Student: The target is Tubby C 2 from Corynebacterium: MTTVWWRGAALEGTDAAVATVEGATITADGHRITMVSTSPASLRGVDERGQRYLLRKTSLTVARYAAECGGRPYTVRRTRGRCRDIIDARGITVATTNGHLNGELEVTVQGDCASEALVGDLLFITWALTYVDTPTRRLRY

The starting minibinder is: GAEELVRRIIRLIRLGDEDPAVQAEARREIFRLLRELERELGEAGRLVARIVFDIFEEGVNLEPEEVERDLLRIIRRARRRARNQ

Tutor: All structures and binding outcomes here are computed predictions, with nothing measured.

Student: Binder I55, in helix 3, rests against target T61. Would I55->F hurt binding?

Tutor: Yes, it's predicted to hurt badly. F55 still meets T61, but contacts with target G81 and Y141 disappear. The ring may be too bulky, shifting the binder.

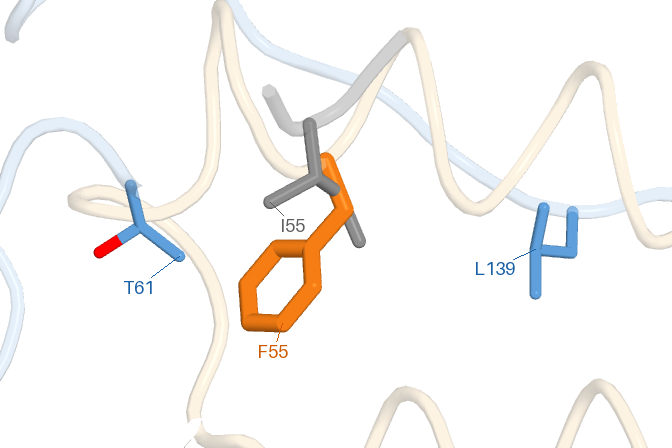
I55->F beside target T61 and L139, with the old side chain gray, the new one orange and target residues blue. Dashes in these pictures mark polar contacts in a single prediction; a bond that most other predictions lack is treated as absent in the text.

Student: Binder I13 grazes target L60 and T61, Q23 lies against target S59 and L60, and E58 against target R137. Would ordering I13->L, Q23->V and E58->D give me a better binder?

Tutor: No, a far worse one is predicted. L13 and V23 both meet L60, but the S59 and R137 contacts go, and D58 only skims target P40. Shortening those two side chains may cost reach, though no change is isolated.

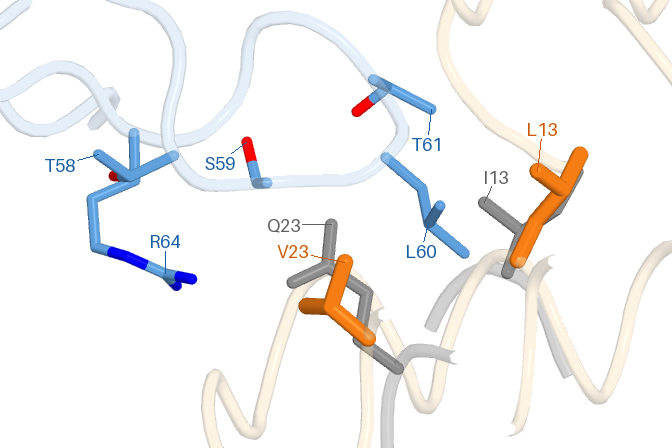
Q23->V and I13->L near target S59, L60 and T61.

Student: Binder D70, in helix 4, just brushes target L139. Good or bad for binding: D70->L?

Tutor: Good, by prediction, so this candidate becomes the running best. L70 also just brushes L139, while binder L62 and I74 lose contacts. Shedding a charge near a greasy residue might help, but the contacts don't explain the gain.

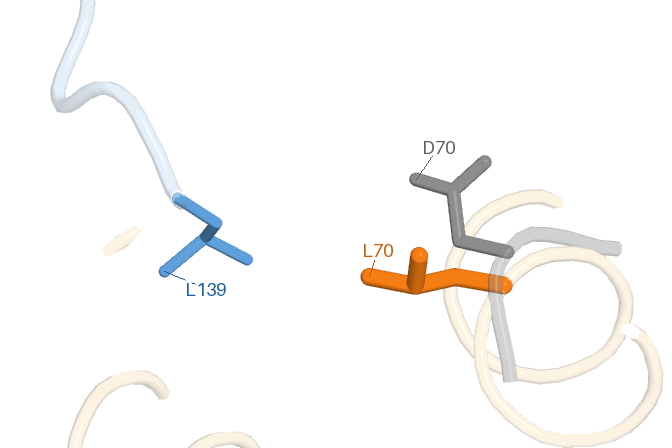
D70->L beside target L139.

Student: Binder D17, in helix 1, hydrogen-bonds to the target's L60 and T61 backbone and T61's side chain. My colleague expects D17->Y to bind more poorly than the running best. Is that true?

Tutor: Yes, far more poorly in the prediction, with no reliable placement on the target. A big ring probably cannot replace a small carboxylate nestled against that loop.

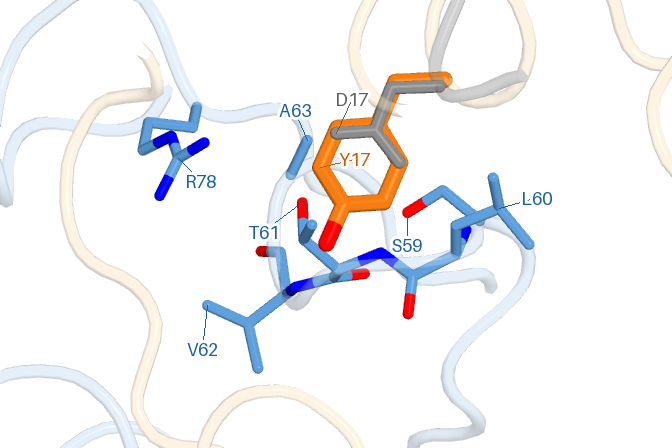
D17->Y overlaid on the earlier pose, near target S59, L60, T61 and A63.

Student: Binder E18, in helix 1, hardly reaches target R64. Would E18->V hurt?

Tutor: No, the model suggests no real effect, and E18 stays. Valine's contact with R64 is equally faint, so the charge seems to contribute little.

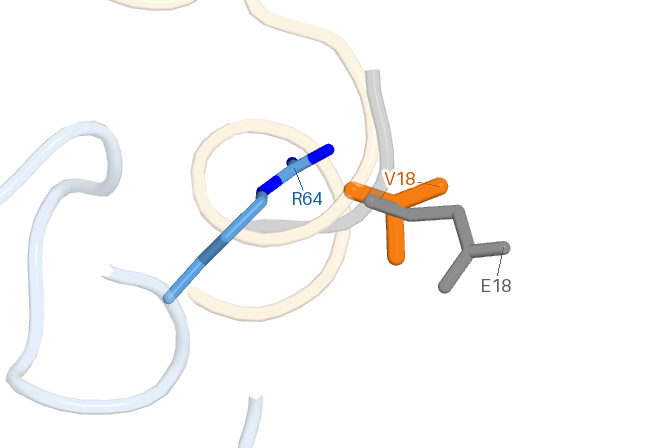
E18->V beside target R64.

Student: Binder L47, in helix 3, leans on target Y141. Would ordering L47->R improve on what I have?

Tutor: No, an equivalent binder is predicted, so L47 stays. Arginine finds no lasting partner, suggesting this contact is dispensable.

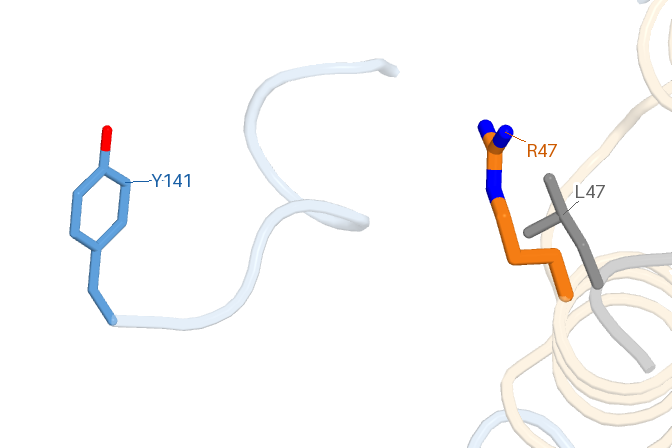
L47->R near target Y141.

Student: Binder D17 holds the target's L60–T61 loop, E18 grazes target R64, and E58 forms a salt bridge with target R137. Good or bad: D17->M, E18->D and E58->Q?

Tutor: Very bad, the model says, and it cannot place this candidate confidently. Losing aspartate's hydrogen bonds is a plausible cause, though the other changes may contribute.

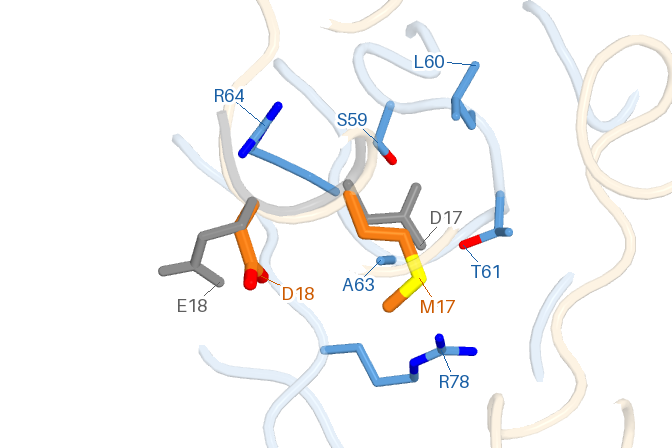
D17->M and E18->D overlaid on the earlier pose, near target L60, T61 and R64.

Student: Back to binder I55, against target T61. Is my colleague right to expect poorer binding from I55->V?

Tutor: No, it's predicted to bind more strongly and becomes the running best. Valine keeps the T61 contact with one carbon fewer. Given phenylalanine's result, space here looks tight.

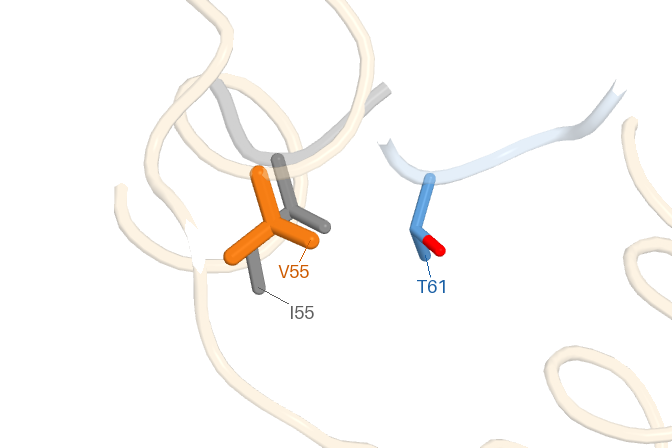
I55->V beside target T61.

Student: Binder L47 now grazes target Y141, E58 pairs with target R137, and loop residue G59 skims target P40, V62 and V132. Would L47->R, E58->Q and G59->V hurt?

Tutor: Yes, a large loss is predicted. R47 has no steady partner, Q58 moves onto target P40, K57 and V62, and V59 grazes target R137 and R138. Binder F56 loses its backbone bond to target K57. Removing the salt bridge and a flexible glycine may rearrange this region.

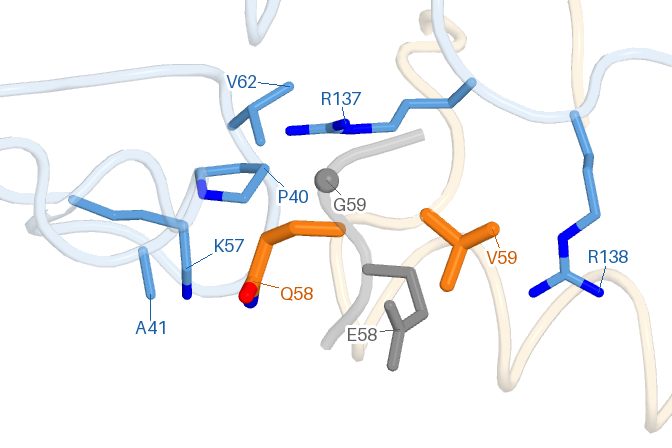
E58->Q and G59->V among target P40, K57, V62, R137 and R138.

Student: Binder F56, in helix 3, covers target L60 and T61. Would ordering F56->Y get me a better binder?

Tutor: No, a much worse one, by prediction. Y56 keeps L60 and the backbone bond to target K57 but loses T61, although binder G16 gains a backbone bond to L60. The added hydroxyl may fit poorly in a snug, largely nonpolar spot.

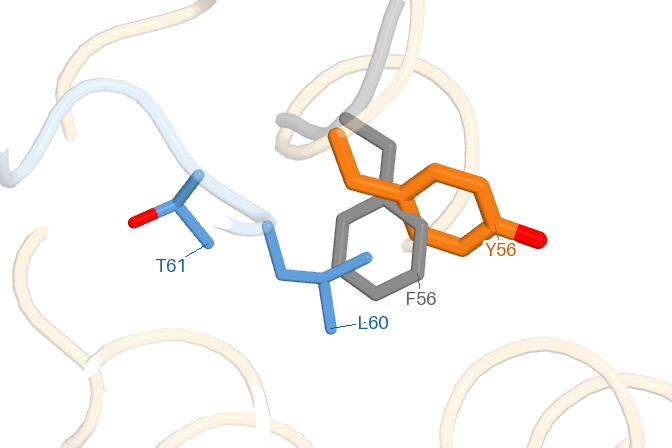
F56->Y beside target L60 and T61.

Student: Binder Q23 hydrogen-bonds to target T58's backbone, while L47 grazes target Y141 and D54 hydrogen-bonds to it. Good or bad: Q23->H, L47->H and D54->E?

Tutor: Bad, in the model. H23 lies against target S59 and L60, H47 settles on Y141, and E54 only skims Y141 and neighboring L139. Both hydrogen bonds vanish, which may explain the decline.

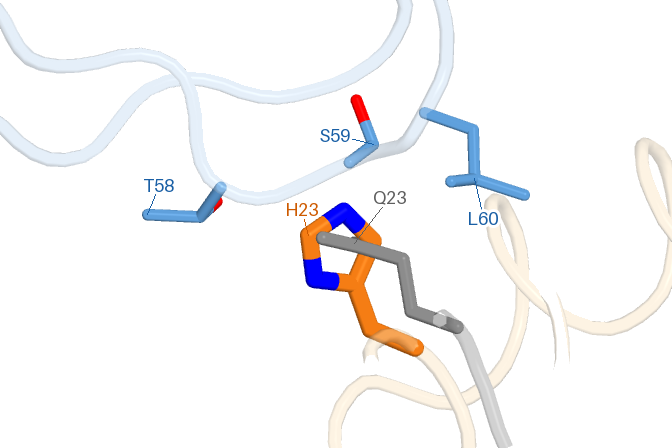
Q23->H near target T58, S59 and L60.

Student: Binder loop residue N61 hydrogen-bonds to target R78 and D133. In helix 4, E66 has no steady partner and L70 now meets target Y141. Does the model share my colleague's view that N61->L, E66->D and L70->F weaken binding?

Tutor: Yes, it predicts much weaker binding and finds no convincing pose. Leucine cannot make asparagine's side-chain hydrogen bonds, a likely but unisolated cause.

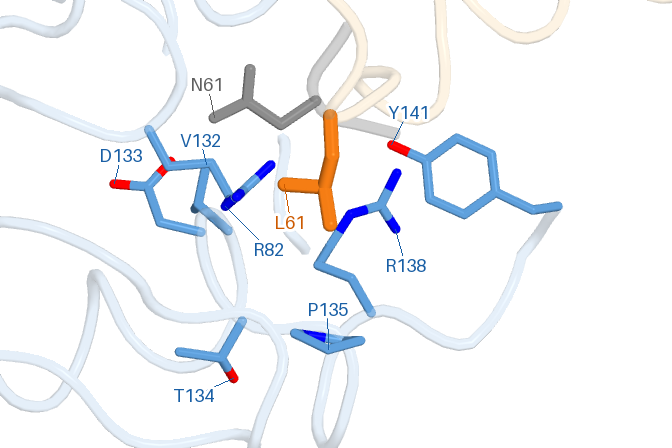
N61->L near target R82, V132 and D133.

Student: Binder E58, in helix 3, pairs with target R137. Would E58->R hurt?

Tutor: Yes, it's predicted to hurt. R58 rests on target L139 and binder V60 reaches target Y141, but the salt bridge is gone. R137 probably repels the new positive charge.

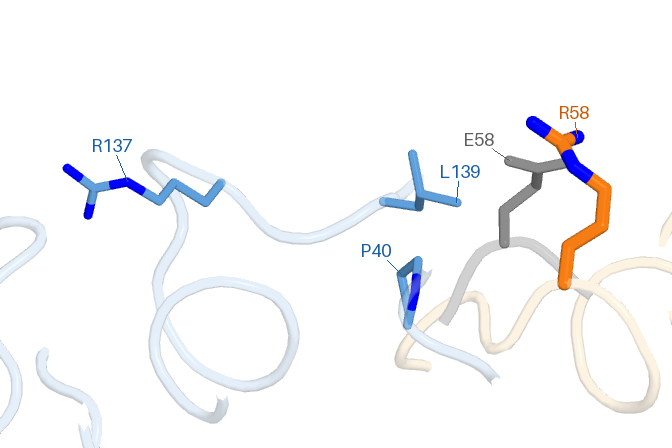
E58->R near target P40, R137 and L139.

Student: Binder L12 and E18 lightly touch target L60 and R64 respectively, and N61 bridges target R78 and D133. Would ordering L12->M, E18->Q and N61->H be an improvement?

Tutor: No, this candidate is predicted to be far worse, with its placement uncertain. Histidine is polar, but may have the wrong shape for that bridge. The other changes could matter too.

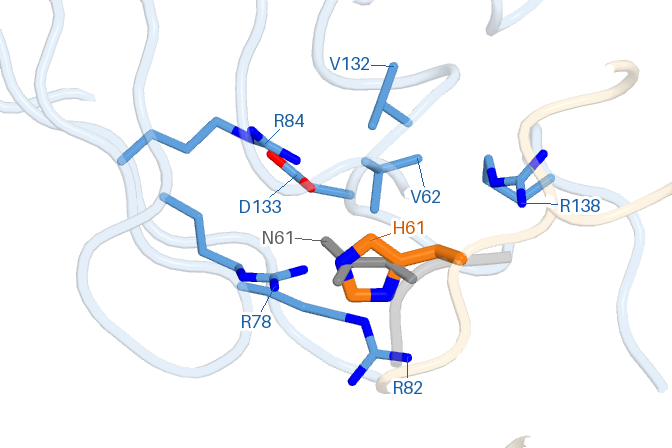
N61->H among target V62, R78, R82 and D133.

Student: Binder I13 skims target L60 and T61, F56 covers both, and N61 bonds to target R78 and D133. Good or bad: I13->T, F56->N and N61->E?

Tutor: Very bad, by prediction, and no dependable pose emerges. Presumably it costs too much to remove aromatic packing while bringing a negative charge near D133.

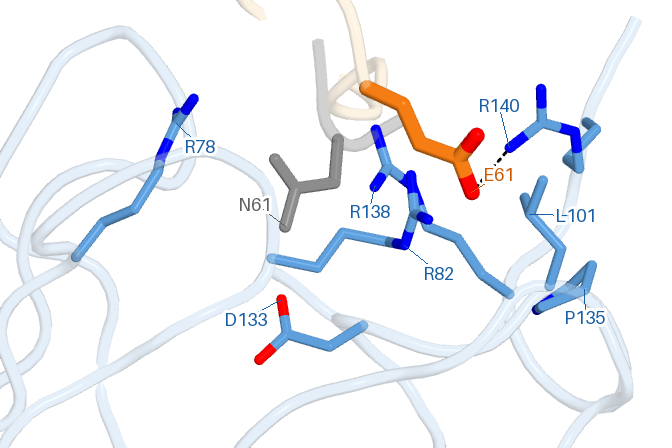
N61->E near target R78, R82 and D133.

Student: In binder helix 2, P20 has no steady partner, Q23 contacts target T58, S59 and L60, and R27 leans on that L60. My colleague expects poorer binding from P20->E, Q23->I and R27->S. Your opinion?

Tutor: Stronger binding is predicted, making this the running best. E20 forms a salt bridge with target R56 and rests on T58. I23 loses the T58 hydrogen bond but keeps S59 and L60, S27 only grazes L60, and binder G16 gains a backbone bond to it. The new charge pair plausibly helps, but cannot be credited alone.

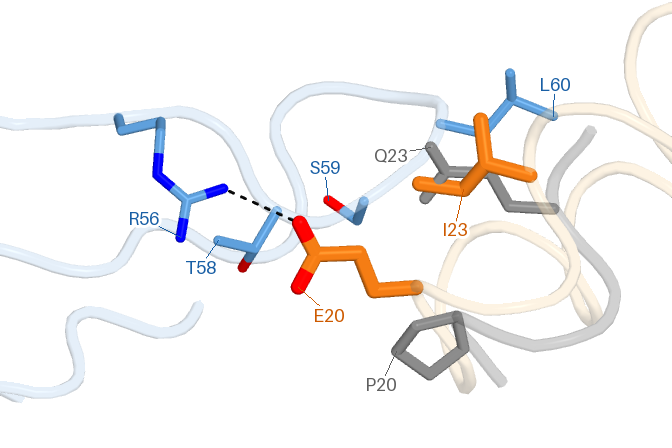
Q23->I and P20->E near target R56, T58, S59 and L60.

Student: Binder L12 brushes target L60, D17 grips that same loop, and G59 skims target P40, V62, V132 and R138. Would L12->I, D17->P and G59->A hurt?

Tutor: Yes, severely in the prediction, leaving no trustworthy pose. Proline lacks aspartate's carboxylate and can distort a helix, so it is the leading suspect.

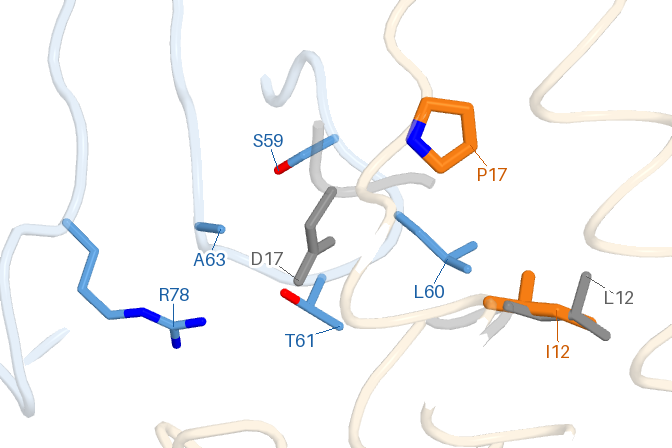
D17->P and L12->I overlaid on the earlier pose, near target S59, L60 and T61.

Student: Binder L33, in helix 2, makes no lasting target contact. Would ordering L33->N give me a better binder?

Tutor: No, a far worse one is expected. N33 has no steady target partner either, yet binder F56 loses target T61. A polar residue here may disturb the binder's own hydrophobic packing.

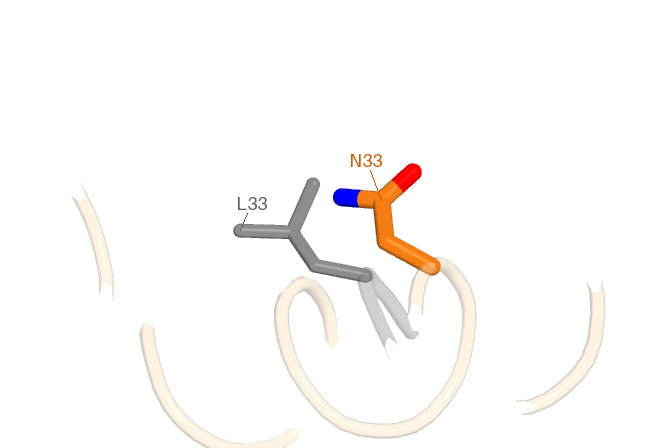
L33->N with the old binder overlaid on the new pose and no target residue close enough to draw.

Student: Which design is best overall?

Tutor: The one carrying D70->L, I55->V, P20->E, Q23->I and R27->S, predicted to be far better than the start, with a confidently modelled interface: GAEELVRRIIRLIRLGDEDEAVIAEASREIFRLLRELERELGEAGRLVARIVFDVFEEGVNLEPEEVERLLLRIIRRARRRARNQ

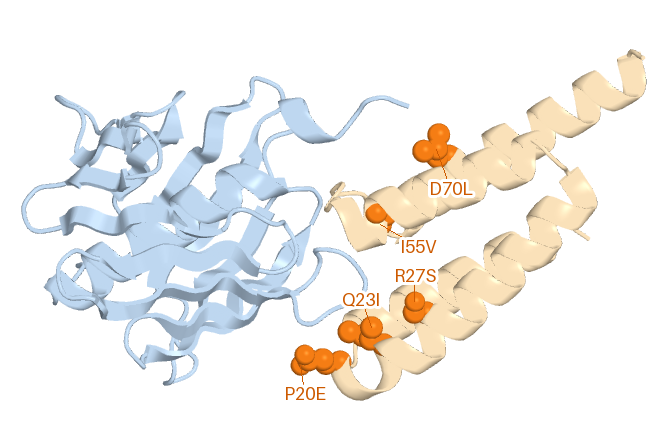
The final complex, with the target pale blue, the binder pale orange and side chains that differ from the start as orange spheres.

Student: So what does this target want?

Tutor: The predictions favor a close fit around the target's T58–A63 loop. The binder supplies a small hydrogen-bonding carboxylate at D17, a nonpolar ring at F56 and a compact branched side chain at V55. Acidic E20, facing target R56, is favored together with hydrophobic I23 and small S27.

They also favor keeping binder N61, whose short amide bridges target R78 and D133, and perhaps D54, which bonds to target Y141, though both are only changed in combination. Leucine is preferred to aspartate at binder position 70.

On the binder, they disfavor replacing D17, adding bulk at 55, a hydroxyl at 56 or a positive charge at 58, and making L33 polar, since it probably supports the fold behind the interface.